Q: The target is pyrroline-5-carboxylate reductase from Harpellales, possibly just one domain of it: MSTANISFIGGGNIAEAILSGLVKHGHDPNQIAVADPYEPQLQKLSQKYKIRLATLDNLACLNAFGSDSPCDVVIIATKPQIVSTAIKQVAELIHKYKPLIISIAAGIKIESIYGWVTKDANLESNHPIPIARLMPNTLALIGEGAGGLIANQYVSQDQKEIANYVAGQITKQFFWFGSDSDIDSVTAISGSGPAYFFYVIEAMQEAAMEMGFEKDTARKLVAQTCLGAGKMVLDSPEEVSTLRQRVTSPNGTTYAAITCMESHHVKESIKKGCYAARDRSVEISEEFGNLP

The starting binder is: GFKYSAKELAEKVKSMDSPEEIIALTKEGLKYAKENGKKLPGDEGNKEANFTLLFSALYTKYYESQNDEVEDVAIAAVQYIA

Predicted complex (target, then binder):
């Protein structure tokens, strides 16, 4: 794993977070190459991490290690709309080097990537192209990410360990799932979930300010309460409902608040929001699957 | 009609400061390319390399301006690389 040659197609913030984690944990920078359209980012990555190659050219990125040391892993970290073009550009090198492809592009199914790699090659329908999909969230940028992994049938056990190694650089909680439809569910929960919690934090901050708190005080009280609640859920073997009930004394202040929220169907509304996000993720995946 | 190659358009975009003018000029070029077999004038033999330069120039202007429509035209241009 620490000896793999890794090429990033896309050098944005999530790609940099993965790359930074790899170098920090001992991966040889001479075994990392990055392609990105933004030259100042390429200069930054080269100077800061001393990687083997930072380039505008996707083909050069995969060829960075020479034919005697092929690309072992290709991480697709571009905008979803660009993935089709990028894969088609490098398809011959993918067939040559047979790397593990790890995509973090939102909404792009494994079968779409497979189709773009094999579409112009007149290949048999069972041609082995190992593709994994990692769906992180924006909290990965601060090392507090959560996410899901899936793989097609061509990903070996050793390649799954490589995927674990990559995912672990940016996520604290990640899990293997069976299919692209499972990733739509992961999107609904951990993908969109940060916004749900920001929305709740915003509401509580507003309430606190109306009660007379200074803005910075309100922000810190609410944010710390949210962080502590999440940490308690992760650290406790108890059901979440049990944790809630333990802080809800009969006819107390928490009881009044929860009763009010129940009367306004807050729990049901949050659940409906999660399903709306999942349904939208399905729609987006079909839209991107039709990209030429 | 539109007279820039992809390379010339990239150089023109680099020299421009107005996101609105960059968007307008790029859309003219993309319309021409769509109507002319995914090619700009004079894009003989180096189309992919020249569109890579155009994509890089546009993305740089996107980061400078934070104008989402500049990013939209950059993404549209990338479809001519492959």
């Amino acid at each position: 794993m620490s000896t793999a040659n890794i090429s990033f197609i896309g050098g944005g913030n999530i790609a940099e977070a993965i790359l930074s984690g790899l170098v920090k944990h001992g991966h040889d920078p001479n075994q990392i190459a990055v392609a990105d359209p933004y030259e100042p980012q390429l200069q930054k990555l080269s100077q800061k991490y001393k990687i083997r190659l930072a380039t505008l050219d996707n083909l050069a990125c995969l060829n960075a290690f020479g034919s005697d040391s092929p690309c072992d892993v290709v991480i697709i970290a571009t905008k979803p709309q660009i993935v089709s073009t990028a894969i088609k550009q490098v398809a011959e090198l993918i067939h040559k080097y047979k790397p593990l492809i790890i995509s973090i592009a939102a909404g792009i199914k494994i079968e779409s990537i497979y189709g773009w790699v094999t579409k112009d090659a007149n290949l048999e329908s069972n041609h082995p192209i190992p593709i994994a999909r990692l769906m992180p969230n924006t909290l990965a940028l601060i090392g507090e990410g959560a996410g899901g992994l899936i793989a097609n049938q061509y990903v070996s056990q050793d390649q799954k360990e490589i995927a674990n190694y990559v995912a672990g650089q940016i996520t604290k909680q990640f899990f293997w799932f069976g299919s692209d439809s499972d990733i739509d569910s992961v999107t609904a929960i951990s993908g969109s979930g940060p916004a749900y919690f920001f929305y709740v934090i915003e509401a509580m901050q507003e309430a606190a300010m109306e009660m007379g708190f200074e803005k910075d005080t309100a922000r810190k009280l609410v944010a710390q309460t949210c962080l502590g609640a999440g940490k308690m859920v992760l650290d406790s073997p108890e059901e979440v409902s049990t944790l809630r009930q333990r802080v809800t004394s009969p006819n107390g202040t928490t009881y009044a608040a929860i009763t009010c929220m129940e009367s306004h169907h807050v729990k049901e509304s949050i659940k409906k929001g999660c399903y709306a996000a999942r349904d939208r993720s399905v729609e987006i995946s079909e839209e991107f699957g039709n990209l030429p | 009609g539109f007279k820039y190659s992809a390379k010339e358009l990239a150089e023109k975009v680099k020299s421009m400061d107005s996101p609105e003018e960059i968007i307008a000029l790029t859309k003219e070029g993309l319309k021409y390319a769509k109507e002319n077999g995914k090619k700009l004038p004079g894009d003989e033999g180096n189309k992919e390399a020249n569109f890579t330069l155009l994509f890089s120039a546009l993305y740089t202007k996107y980061y400078e301006s934070q104008n989402d429509e500049v990013e939209d035209v950059a993404i549209a241009a990338v479809q001519y690389i492959a």

A: Every structure and outcome here is a computer prediction, with nothing measured in a lab.

Q: What does Q79N do? The binder's Q79, on helix 4, only grazes the target's T85.

A: The swap is predicted to be tolerated, with no real gain, so the parent sequence stays. The shorter asparagine hydrogen-bonds to the target's T85 and Q81 backbone, and binder I75 reaches target I82. These contacts may only repay the cost of taking polar groups out of water.

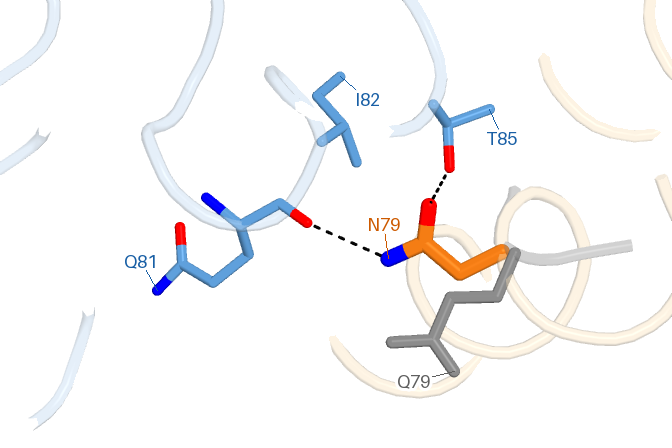
Binder swap Q79N beside target Q81, I82 and T85, with the old side chain gray, the new one orange and target residues blue. Each close-up shows one of several predicted models, with close polar atoms joined by dashes; the description keeps to bonds found in a majority of the models.

Q: What about E48V/I75Q? E48, on binder helix 3, brushes the target's Q89, and I75, on helix 4, rests against its Q81.

A: This pair is predicted to be severely damaging. No reliable binding pose emerges, so there are no new contacts to read. Glutamine may be too polar for position 75, or valine may weaken helix 3, but the effects cannot be separated.

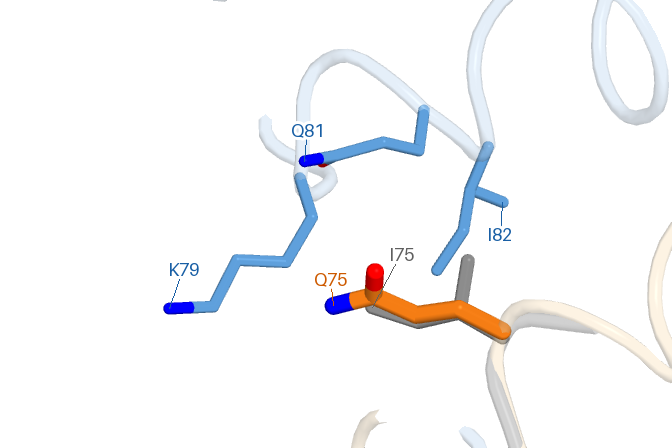
I75Q near target K79, Q81 and I82, with the variant overlaid on the parent's pose.

Q: And E48Q/E71L? Binder E48 skims the target's Q89, while E71, on helix 4, forms a salt bridge with its K79.

A: Together they are predicted to be advantageous, and this design becomes the parent sequence. Q48 lightly touches the target's L59, L71 finds no lasting partner, and binder V78 leaves target I82. The contacts don't explain the gain. Shedding two negative charges may help, and exposed salt bridges are often worth little, but neither swap can take the credit alone.

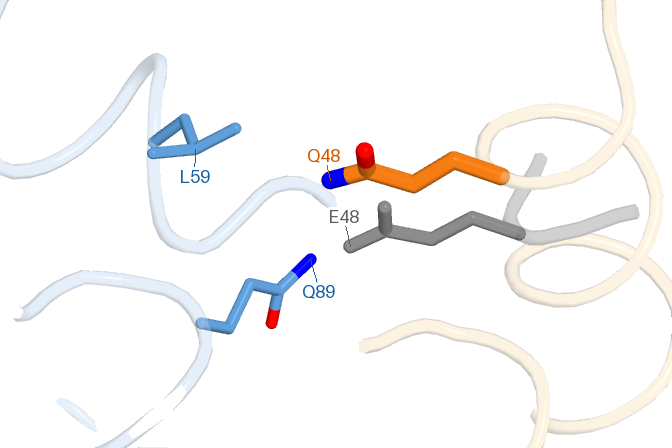
E48Q with target L59 and Q89.

Q: What does Q79N do in this background? Binder Q79 still makes only glancing contact with the target's T85.

A: Here it is predicted to be advantageous and joins the parent sequence. N79 hydrogen-bonds to T85, and binder Q48 settles against target L59. The shorter amide may suit the distance to the threonine hydroxyl, though its earlier neutral result suggests that the benefit depends on the rest of the binder.

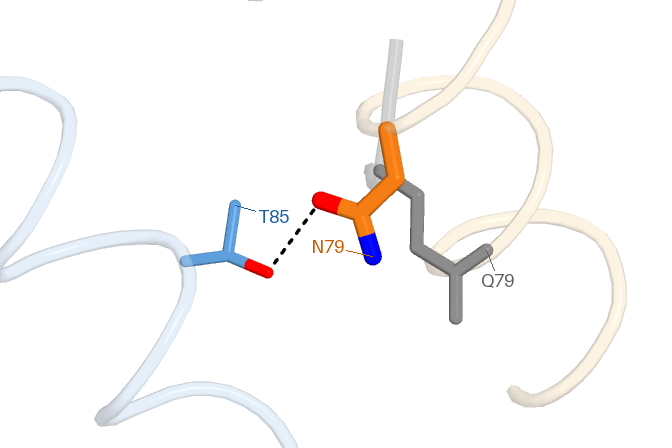
Q79N beside target T85.

Q: How does T52R fare? T52, on binder helix 3, lies against the target's L56.

A: The swap is predicted to be highly damaging. Arginine keeps the L56 contact and forms a salt bridge with target D57, while binder L71 reaches target Q81. However, binder Q48 loses target L59, and binder F55 loses target I82. The long side chain probably disturbs how helix 3 sits, costing more than the charge pair returns.

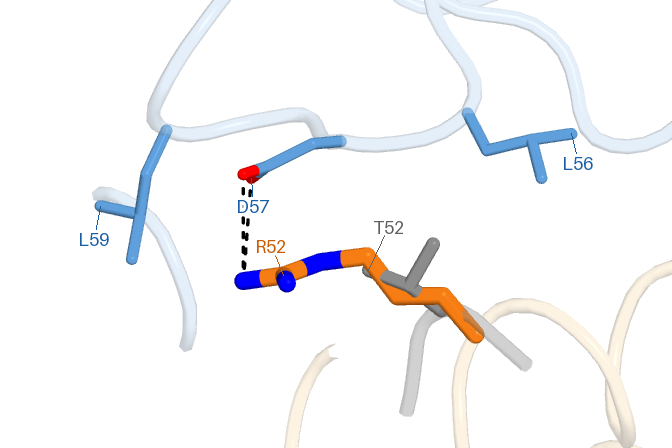
T52R among target L56, D57 and L59.

Q: What happens with Q48K, given that binder Q48 leans on the target's L59?

A: Lysine is predicted to be tolerated, leaving the design about level, and is not carried forward. It holds no consistent contact with the target, which suggests that touching L59 is dispensable at this stage.

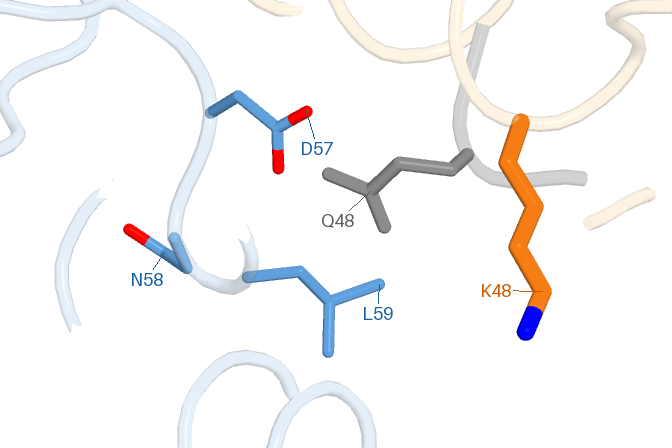
Q48K near target D57, N58 and L59.

Q: Take F51W/Y62F, both on binder helix 3. F51 has no regular partner on the target, and Y62 lies along its K79.

A: That combination is predicted to be damaging. W51 finds no partner either, F62 still meets K79, and binder Q48 slips off target L59. The larger indole or the missing hydroxyl could be responsible, but the contacts don't settle it.

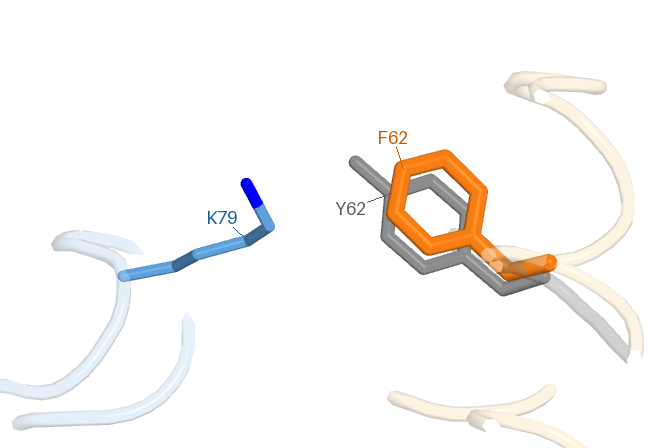
Y62F beside target K79.

Q: And Q48A/T60N? Binder Q48 touches the target's L59, and T60, on helix 3, sits against its Y38.

A: The design is predicted to suffer badly, making the pair strongly damaging. A48 loses touch with the target, while N60 stays on Y38 and adds a hydrogen bond to the target's P37 backbone. Since lysine gave up L59 harmlessly, suspicion leans toward position 60, where threonine's methyl group may suit the aromatic ring better than an amide does. Neither swap is tested alone, however.

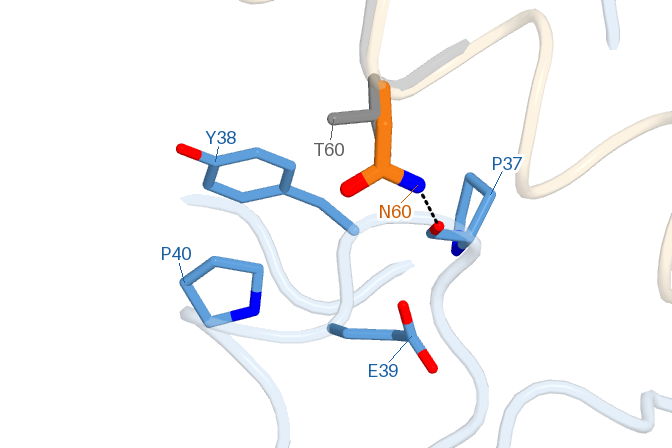
T60N with target P37, Y38, E39 and P40.

Q: What of Q48D/Y63R? Binder Q48 meets the target's L59, and Y63, on helix 3, meets its Y38.

A: These swaps are predicted to be damaging. D48 makes no stable contact, R63 still reaches Y38, and binder Y59 loses target I82. Aspartate may be repelled by the target's nearby D57, and flexible arginine may be a poor substitute for a flat ring.

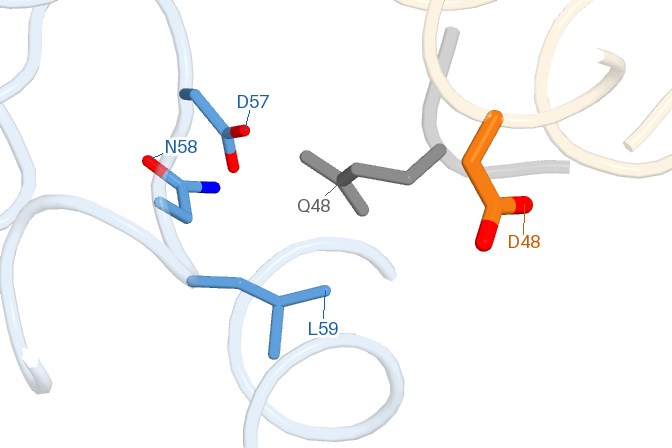
Q48D near target D57, N58 and L59.

Q: How about I75L/A82V? Binder I75 contacts the target's Q81, while A82, at the binder's tail, has no persistent contact.

A: The pair is predicted to be advantageous, and both swaps enter the parent sequence. L75 spans the target's Q81, I82 and T85, while V82 stays free. Binder Q48 gains a hydrogen bond to target Q89, binder F51 meets T85, and binder L71 meets I82. Leucine branches farther from the backbone than isoleucine and plausibly fits this target helix better, although a contribution from valine cannot be excluded.

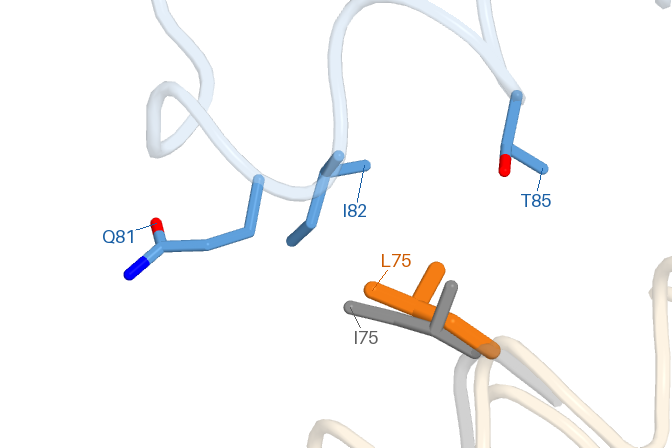
I75L against target Q81, I82 and T85.

Q: What comes of F55Y/L71E? F55, on binder helix 3, nestles against the target's P37 and I82, and binder L71 also touches I82.

A: The effect is predicted to be very damaging. Y55 keeps both partners, E71 restores the salt bridge to target K79, and binder V78 and I81 gain contacts on the target's helix. Binder Q48, though, loses target L59 and its hydrogen bond to D57. A hydroxyl may be unwelcome between two nonpolar side chains, and trading leucine for a charge could add to the cost.

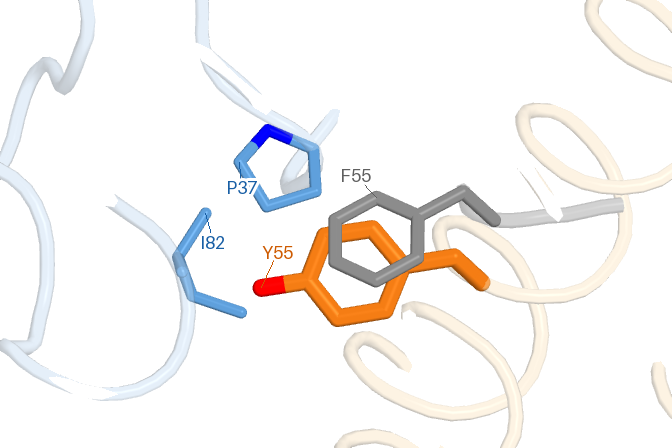
F55Y with target P37 and I82.

Q: And L71E/V78F? Binder L71 rests on the target's I82, while V78, on helix 4, now has no firm contact.

A: This design is predicted to be tolerated, and the parent sequence is retained. The binder shifts, with E71 pairing with target K79 and F78 covering target I82, T85 and A86. Helix 4 and the tail gain further contacts, while helix 3 loses some through Q48 and F51. The gains and losses seem to cancel, so glutamate at 71 is not always harmful.

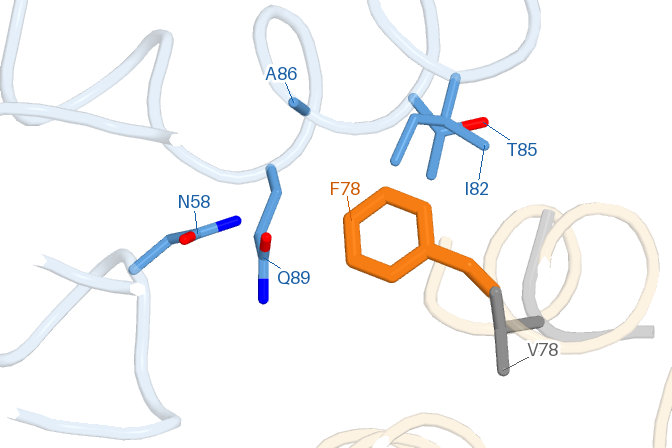
V78F near target N58, I82, T85, A86 and Q89, with the parent binder overlaid on the new pose.

Q: What does V78F do alone, starting from that same unengaged binder valine?

A: It is also predicted to be tolerated and is not kept. F78 lies against the target's T85 and Q89, but binder Q48 loses its hydrogen bonds to target D57 and Q89. The ring appears to exchange one set of contacts for another.

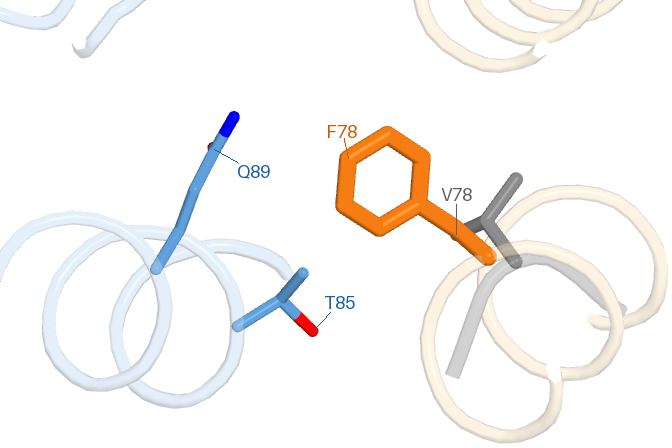
V78F beside target T85 and Q89.

Q: Consider Q48E/S56R. Binder Q48 hydrogen-bonds to the target's D57 and Q89 and touches L59. S56, on helix 3, hydrogen-bonds to the target's P37 backbone and touches L56.

A: A severely damaging effect is predicted, and the binder cannot be placed with confidence. Arginine probably lacks room where serine tucks against the backbone, and glutamate would put a negative charge beside D57. Either could contribute.

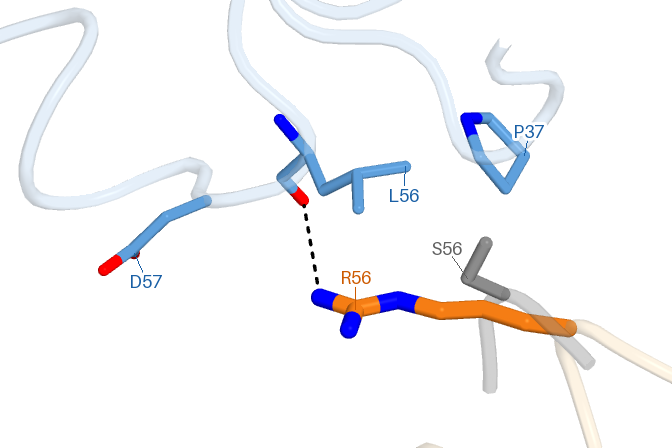
S56R near target P37, L56 and D57.

Q: What about F51Y/L71E? Binder F51 now lies against the target's T85 and Q89, and L71 against its I82.

A: The two are predicted to be heavily damaging. Y51 disengages, while E71 pairs with target K79 and binder V78 reaches T85. Binder Y59 loses target Y38 and I82, and binder Y62 loses K79. Because L71E is tolerated alongside V78F, the added hydroxyl at 51 is a suspect, though the swaps may act jointly.

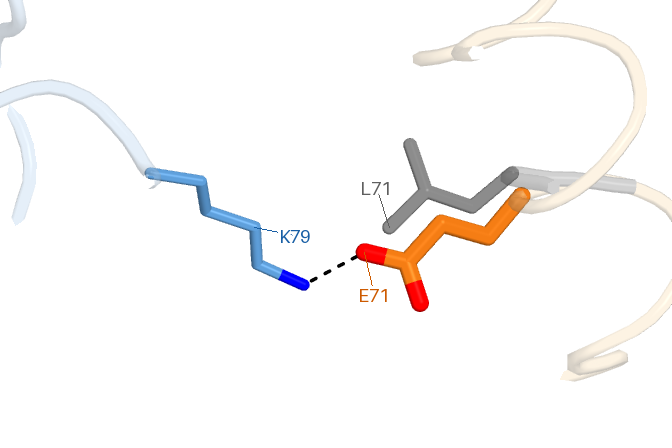
L71E beside target K79, with the parent binder overlaid on the new pose.

Q: And Y62L/Y63F? Binder Y62 runs alongside the target's K79, and Y63 sits against its Y38.

A: Replacing both is predicted to be highly damaging, leaving no trustworthy pose. The design loses a ring and two hydroxyls, which may help seat this end of helix 3. Each tyrosine's share is unknown.

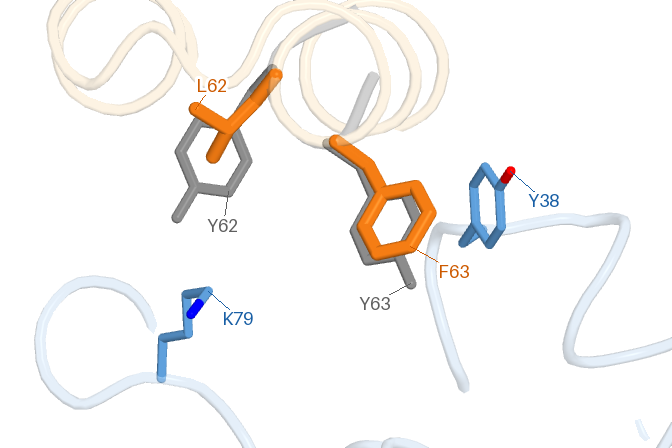
Y62L and Y63F near target K79 and Y38, with the variant overlaid on the parent's pose.

Q: Which design is best overall?

A: The one carrying E48Q/E71L/I75L/Q79N/A82V is predicted to be far better than the start, with a confidently modelled interface. Its sequence is: GFKYSAKELAEKVKSMDSPEEIIALTKEGLKYAKENGKKLPGDEGNKQANFTLLFSALYTKYYESQNDEVLDVALAAVNYIV

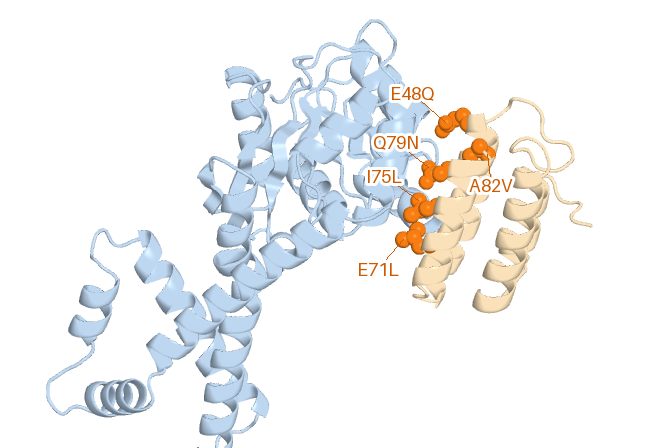
The whole final complex, with the target pale blue, the binder pale orange and side chains that differ from the start as orange spheres.

Q: What does this target want from a binder?

A: The predictions favor two helices covering the target's loops at P37, Y38, L56, D57 and K79, and its helical surface from Q81 to Q89. On binder helix 3, they favor aromatic rings, with F55 and Y59 over target P37 and I82, F51 against T85 and Q89, Y62 along K79, and Y63 against Y38. Small side chains suit the close approaches, with binder T52 at target L56, S56 at the P37 backbone and T60 at Y38. Neutral Q48 can link target D57 and Q89.

On helix 4, the favored design places L71 and L75 against target I82, with the short amide of N79 bonding to T85. Position 78 accepts valine or phenylalanine.

The clearest thing to avoid is arginine at 52. Evidence from paired swaps also cautions against arginine at 56 or 63, acids at 48, polar replacements at 60 or 75, added hydroxyls at 51 or 55, and replacing the tyrosines at 62 and 63. In these predictions, an extra salt bridge or hydrogen bond offers little if the surrounding fit loosens.